# Reshaping a Nanobody Against a Bacterial Addiction Module Antitoxin

The target is a bacterial addiction module antitoxin, or possibly one domain of it.

Target sequence: MDKYAIEIIPKAEKEFLTLPDNVRVKIREKILSLEDNPRPFGCKKLKETGYYRLRSGSYRVIYSVDDKLKIAKVLSIAHRKDVYR

Starting nanobody, numbered sequentially along the chain: EVQLVESGGGLVQPGGSLRLSCAASGRTNEIAIMAWYRQAPGKGRELVAGIYVFGRTDYADSVKGRFTISRDNAKNTLYLQMNSLRPEDTAVYYCAAARNAPPDPGLIGPSDMDYWGQGTLVTVSS

Modelled complex:
């Protein structure tokens, strides 16, 4: 069983903690599920950076995966319309 | 709707060790941070250590290097490993949890916590 460690950078943790309550609960669940599968159904690999994107409603979670170290690192959490800021 | 139950307190000699546990139940998927606080006689509650849901930790300066906070998300259990205990560590230790927390652990005070356990007494004495 290959579990991944979850890490989150300070910027993304701040974004997580400021989410509306119902969104935060759903995003928490999706991020923690990366422990078991860092590439769940519906994730997208972003060509330019090699990062991955998950969606939760109108929000997007950007994360990196290091398969050698078994780390999924959350880099940003933003509303779909706020991704380019 | 989160219940917290501490265990592991007791009497220990200076230099000894104890491990505190806090079992969480109820709507635990709403929790963003868990923490240990302590209250010595005649003093207010002070933060000992906190851990955010994704693993970031912070410690009071007085316990750094001696205490380790950890969390088992699958068991919904928070731990505090206390080593090299000193008489000044004598206090009632409380488990606490919050659905929302300031992004900076240094800004976390007792008023930010939504849920509290009943406490477990740790006495460090010869």
């Amino acid at each position: 069983m290959d579990k991944y460690a979850i890490e989150i950078i300070p910027k993304a943790e701040k974004e997580f903690l400021t989410l509306p309550d119902n969104v935060r609960v759903k995003i928490r669940e999706k991020i923690l599920s990366l422990e078991d599968n860092p590439r769940p159904f519906g994730c997208k690999k972003l060509k330019e950076t090699g990062y991955y994107r998950l969606r939760s409603g109108s929000y997007r979670v950007i994360y990196s995966v290091d398969d050698k170290l078994k780390i999924a690192k959350v880099l940003s959490i933003a509303h779909r319309k706020d991704v380019y800021r | 709707e989160v219940q917290l139950v501490e265990s592991g307190g007791g009497l220990v000699q200076p230099g000894g060790s104890l491990r505190l546990s806090c079992a969480a139940s109820g709507r635990t998927n709403e929790i963003a941070i868990m923490a240990w606080y302590r209250q010595a006689p005649g003093k207010g509650r002070e933060l000992v250590a906190g851990i955010y849901v994704f693993g970031r930790t912070d410690y009071a300066d007085s316990v750094k290097g001696r205490f380790t906070i950890s969390r088992d998300n699958a068991k919904n259990t928070l731990y505090l490993q206390m080593n090299s205990l000193r008489p000044e560590d004598t206090a009632v230790y409380y488990c606490a949890a919050a659905r929302n927390a300031p992004p900076d652990p240094g800004l976390i005070g007792p008023s930010d916590m939504d849920y509290w356990g009943q406490g477990t007494l740790v006495t460090v004495s010869s």

Every structure here is a computed model of binder and target, and every outcome is a prediction, not a measurement.

## 1. I31Y, V53W and N100Y

Should a binder carrying I31Y, V53W and N100Y bind worse than the starting design, our first baseline? Yes, it is predicted to bind worse.

In the baseline, the binder's I31 in CDR1 makes a backbone hydrogen bond to target R28, V53 in CDR2 rests against target F16 and R28, and N100 in CDR3 hydrogen-bonds to target R24. With aromatic rings at all three positions, no reliable binding arrangement emerges. Crowding is plausible, but we cannot blame any one substitution.

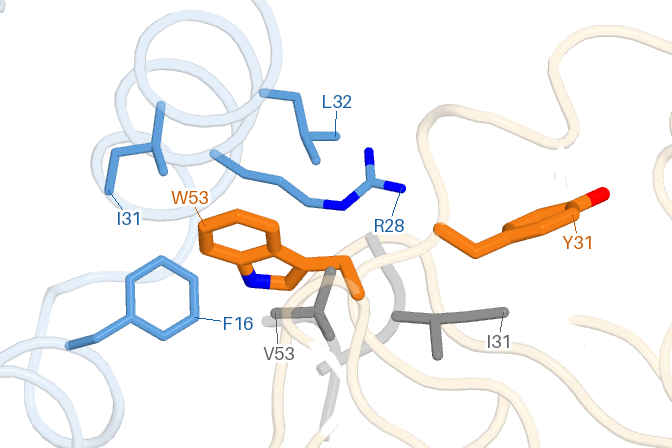
Binder substitutions V53W and I31Y, with old side chains in gray, new ones in orange, and target F16, R28, I31 and L32 in blue. These views use one predicted model apiece and draw its polar contacts as dashes; some don't hold up in repeat predictions, and the text doesn't count them.

## 2. N100Y

What does N100Y alone do to affinity? Nothing meaningful; predicted affinity holds steady.

The asparagine's hydrogen bond to target R24 disappears, and the tyrosine only grazes target L17 and T18. That bond therefore seems dispensable, while the ring finds little to grip. The baseline stays as it is.

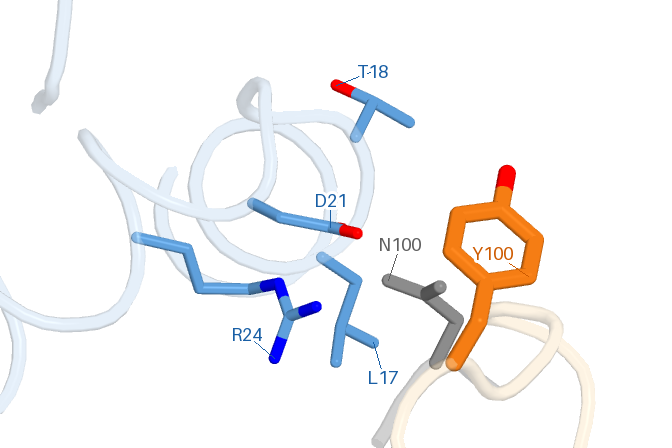
Binder substitution N100Y with target L17, T18, D21 and R24.

## 3. N29L

We need a binder at least as good as the baseline, so does N29L clear that bar? No, it is predicted to fall short.

The binder's N29, in CDR1, only brushes target V25 and R28. Leucine is similar in size but nonpolar, and with it the complex cannot be modeled convincingly. Such faint original contacts do not explain the loss.

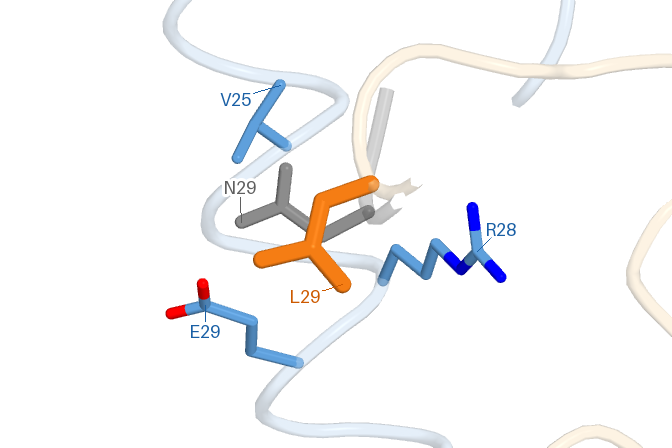
Binder substitution N29L with target V25, R28 and E29.

## 4. I31L, A101L and I108V

Are I31L, A101L and I108V together likely to make the binder stickier? No, it is expected to be less sticky.

Beforehand, binder I31 has its backbone bond to target R28. In CDR3, A101 lightly touches target L17, and I108 has no consistent partner. The variant's placement is uncertain, so the cause stays hidden, but notice that keeping side chains hydrophobic does not guarantee a harmless change.

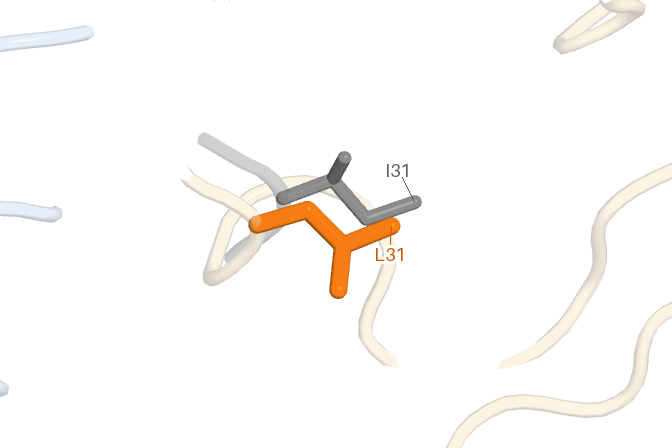
Binder substitution I31L, with no target residue near enough to draw.

## 5. N29K

Should the N29K variant bind worse than the baseline? No, its predicted binding is about the same.

Where asparagine skims target V25 and R28, the longer, positive lysine lies against target E29 and forms a salt bridge with it. Exposed charges must give up favorable interactions with water to pair, which may cancel the benefit. Lysine is not carried forward.

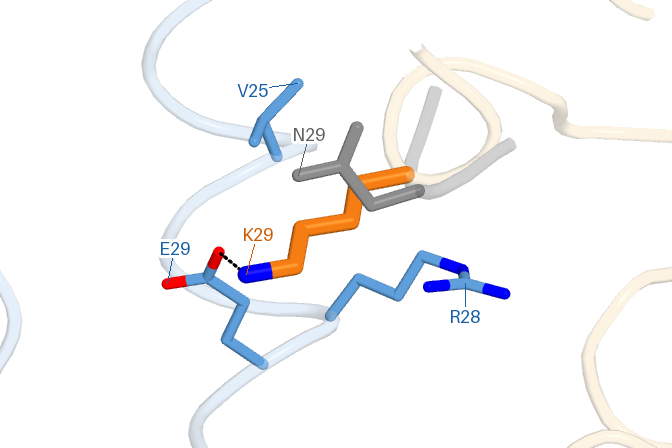
Binder substitution N29K with target V25, R28 and E29.

## 6. E30R

How does E30R affect affinity? The computed affinity hardly moves.

The binder's E30, in CDR1, has only glancing contact with target R24 and V25. Arginine reverses the charge, makes a salt bridge to target D21 and leans on V25. Again a sensible charge pair brings no clear predicted gain, and the baseline stands.

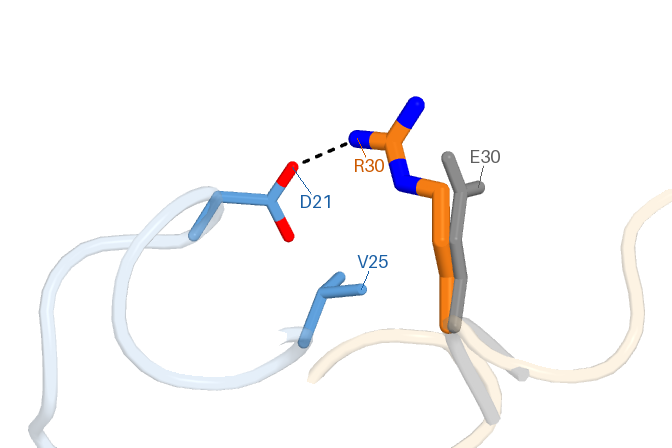
Binder substitution E30R with target D21 and V25.

## 7. N29F

Does N29F at least match the baseline? No, the prediction puts it below.

The asparagine's light contact with target V25 and R28 gives way to a complex too uncertain to interpret. Leucine and phenylalanine both lose at binder position 29 while lysine is tolerated, which suggests that this site prefers a polar side chain.

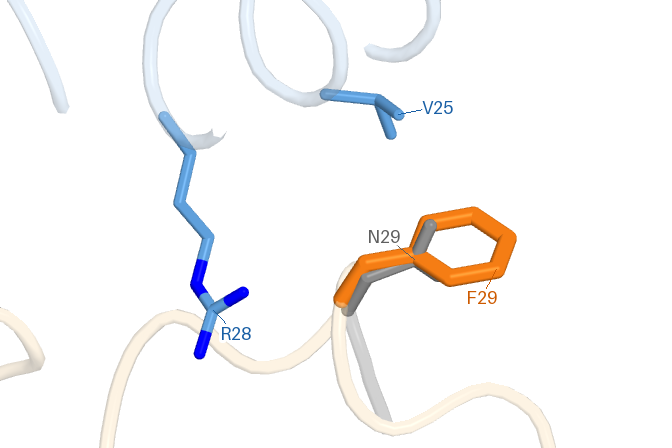
Binder substitution N29F with target V25 and R28.

## 8. N29D and Y52R

Is the pair N29D and Y52R likely to tighten binding? No, binding is expected to weaken.

In the baseline, binder N29 sits at the edge of target V25 and R28, and Y52 in CDR2 covers target L17. The variant has no dependable bound structure. Arginine may be a poor partner for that leucine, but this step cannot separate its effect from the aspartate's.

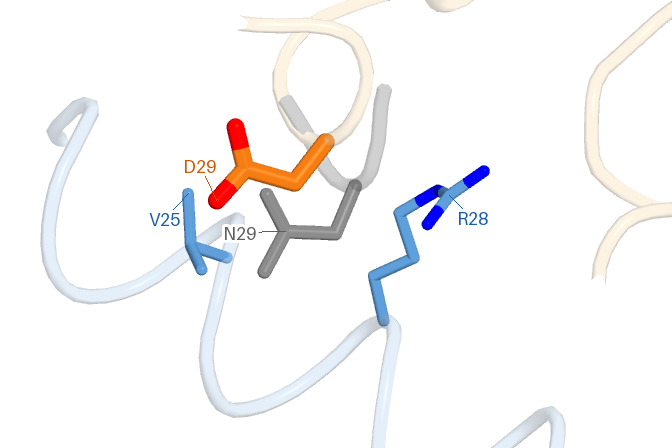
Binder substitution N29D with target V25 and R28.

## 9. T28Q

Would you expect T28Q to bind worse than the baseline? It is predicted to bind about equally well.

Threonine at this CDR1 position scarcely reaches target R28, and the longer glutamine does no more. One polar side chain replaces another at the margin of the interface, and the starting design remains our baseline.

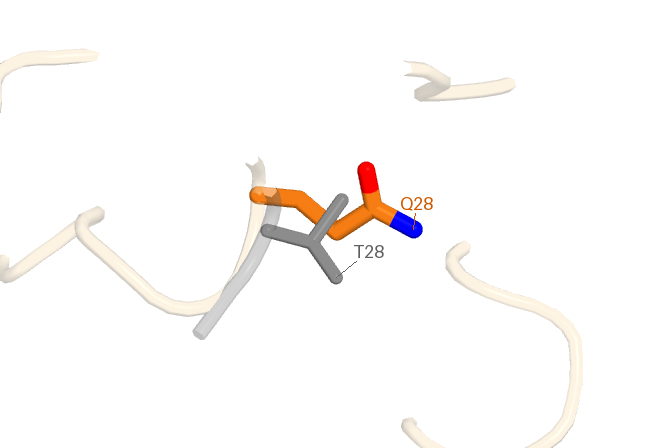
Binder substitution T28Q, with no target residue close enough to show.

## 10. I31W, A32D and N100Y

What do I31W, A32D and N100Y together do to affinity? They raise predicted affinity greatly, and this variant becomes the baseline.

The binder's small A32, in CDR1, only grazes target L17 and R24. Aspartate sits against L17 and forms salt bridges with target R24 and R28, which lie a helical turn apart and can share one negative partner. Binder Y100 trades the asparagine's hydrogen bond to R24 for packing along target D21, R24 and V25. Binder W31 loses the backbone bond to target R28 and barely meets it.

The surroundings shift too. Binder E30 and A101 gain backbone bonds to target R28 and R24, respectively, and binder F54 gains contact with R28. The binder's V53 loses its packing on target F16, R99 its backbone bond to target R24, and P103 its packing on target K14.

The salt bridges are an attractive explanation, but the credit belongs to the combination. N100Y alone is neutral in step 2, where its ring has different neighbors.

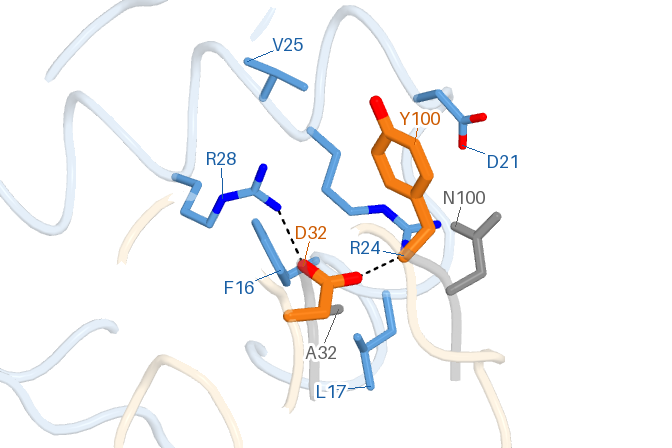
Binder substitutions N100Y and A32D with target L17, D21, R24, V25 and R28.

## 11. N29S, Y52R and P102T

Does a variant with N29S, Y52R and P102T measure up to this baseline? No, it is predicted to fall short.

Serine preserves the backbone bond that binder N29 now makes to target R28, and threonine in CDR3 brushes target L17 just as proline does. The clearest change is at binder position 52, where tyrosine's packing against L17 gives way to arginine's faint contact with target E13 and L17. Both variants containing Y52R lose, making it a suspect, though it is not isolated.

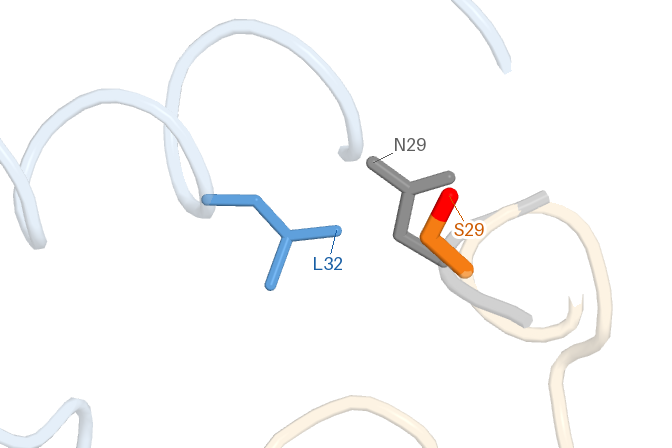
Binder substitution N29S with target L32.

## 12. R56K

Is R56K likely to make the binder stickier? No, it is predicted to be far less sticky.

The binder's R56, in CDR2, lies against target E13 and forms a salt bridge with it. Lysine keeps the charge, yet the binder can no longer be placed reliably. We can infer that arginine's reach, or its flat, hydrogen-bonding guanidinium group, matters beyond charge alone.

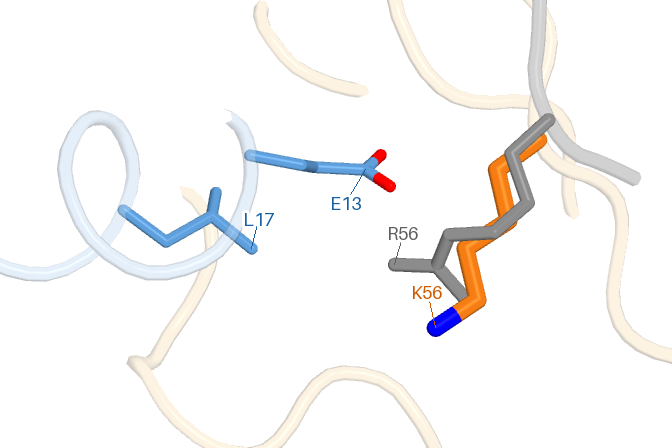
Binder substitution R56K with target E13 and L17.

## 13. E30R

Should E30R, made on the current baseline, bind worse? No, it is predicted to bind better, and it is carried forward.

Arginine retains the glutamate's backbone bond to target R28 and adds a salt bridge to target E29. In step 6, the same substitution pairs with target D21 and is neutral. Its value apparently depends on how the neighboring residues position the loop.

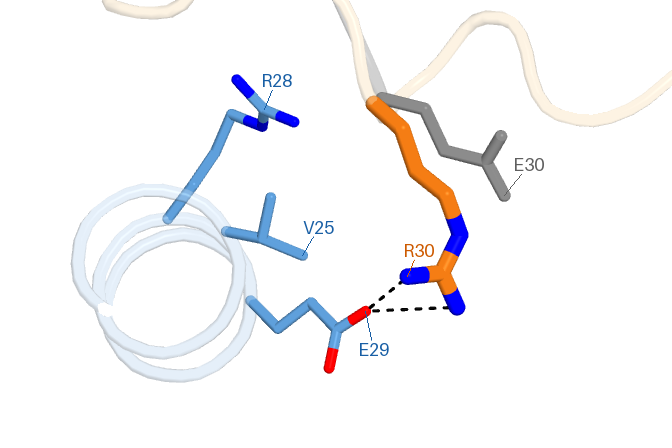
Binder substitution E30R with target V25, R28 and E29.

## 14. D32E, F54M and P103S

What happens to affinity with D32E, F54M and P103S? The computed affinity drops sharply.

In the baseline, binder D32 bridges target R24 and R28, and P103 in CDR3 rests on target L17 and T18. The binder's F54, in CDR2, nestles among target I8, F16, R28, I31 and L32, a largely hydrophobic patch.

The variant yields no trustworthy complex. Glutamate may be too long, methionine may fill the patch less well than a ring, and serine may loosen the loop, but these possibilities cannot be told apart.

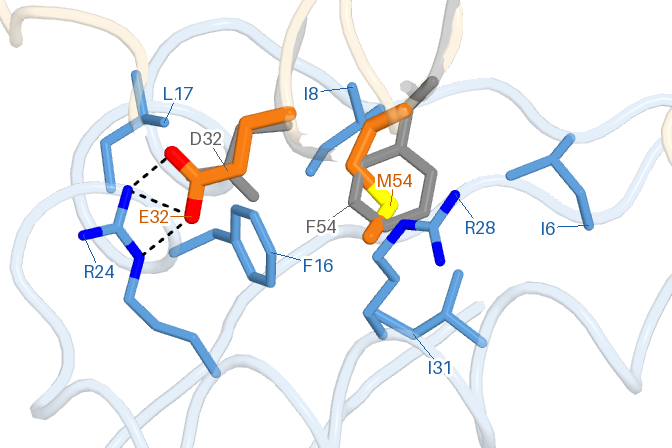
Binder substitutions F54M and D32E with target I6, I8, F16, L17, R24, R28 and I31.

## 15. D58F and R99Q

Is the variant with D58F and R99Q at least as good as the baseline? Yes, it is predicted to surpass it, and it becomes the new baseline.

Binder position 58, in CDR2, has no stable target contact before or after. Position 99, in CDR3, keeps its backbone bond to target R28. Elsewhere, binder F54 gains packing against target I6, and P103 against target K14. The substituted residues' own contacts do not explain the gain, so the effect may be indirect.

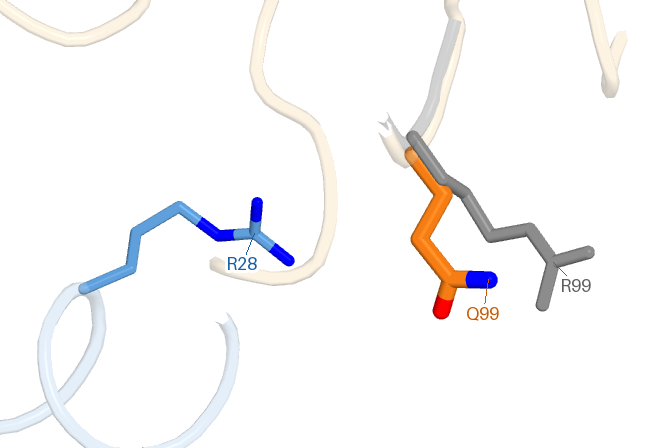
Binder substitution R99Q with target R28.

## 16. D32Y

Is D32Y likely to strengthen the binder's grip? No, the predicted grip is weaker.

Tyrosine hydrogen-bonds to target E13 and lies against E13, F16 and L17, but the salt bridges to target R24 and R28 are gone. Binder R30 and W31 pick up contacts, while binder Y52 loses its packing on target L17, R56 its packing on E13, and Q99 its backbone bond to R28. The additions apparently cannot repay these losses, and aspartate stays.

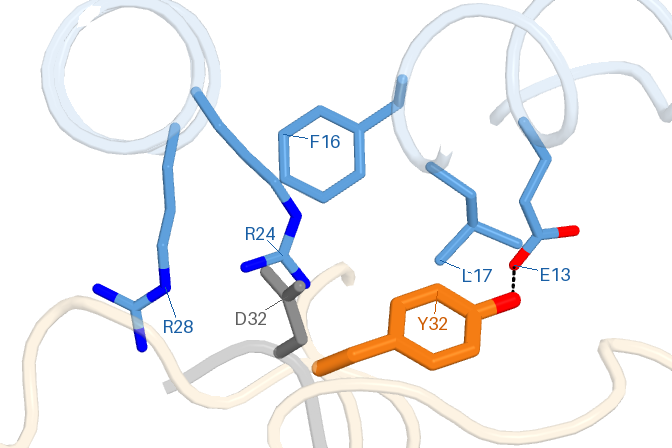
Binder substitution D32Y with target E13, F16, L17, R24 and R28.

## 17. D32F

Should D32F bind worse than the baseline? Yes, it is predicted to bind far worse.

Phenylalanine rests against target F16 and L17, with neither aspartate's salt bridges nor tyrosine's hydrogen bond. Binder R30 and W31 again gain contacts as Y52 and Q99 lose theirs, and Y100 stops packing against target D21. Both aromatic results point to the value of the negative charge, and the missing hydroxyl may explain the steeper fall here.

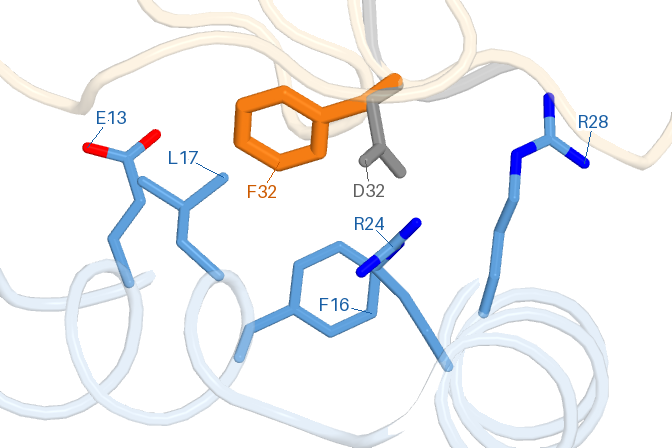
Binder substitution D32F with target E13, F16, L17, R24 and R28.

## What does this target want from a binder?

The best design comes from step 15. It carries E30R, I31W, A32D, D58F, R99Q and N100Y, has a confidently modeled interface, and is predicted to bind far better than the start.

Final sequence: EVQLVESGGGLVQPGGSLRLSCAASGRTNRWDIMAWYRQAPGKGRELVAGIYVFGRTFYADSVKGRFTISRDNAKNTLYLQMNSLRPEDTAVYYCAAAQYAPPDPGLIGPSDMDYWGQGTLVTVSS

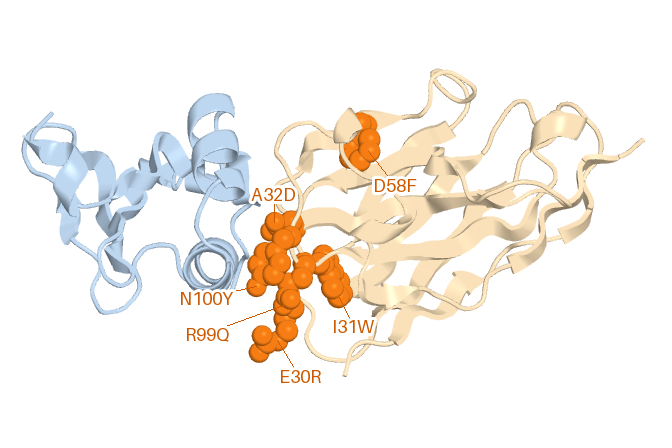
The whole final complex, with the target in pale blue, the binder in pale orange, and side chains that differ from the start as orange spheres.

The predictions favor a binder that engages target R24 and R28. Aspartate at binder position 32 pairs with both, while binder N29, R30 and Q99 make backbone bonds to R28, and A101 to R24. Binder Y100 lies along target D21, R24 and V25. Arginine at binder position 30 helps in this setting, although its bridge to target E29 is not evident in the final model.

They also favor covering the target's hydrophobic surface. The ring of binder F54 meets target I6, I8, F16, I31 and L32, with V53 beside it, while binder Y52 and P103 cover target L17. For target E13, the favored partner is arginine at binder position 56.

In the binder, the predictions argue against aromatic rings at 32, lysine at 56 and hydrophobic side chains at 29. Arginine at 52, tryptophan at 53 and methionine at 54 are doubtful too, though each appears only alongside other substitutions.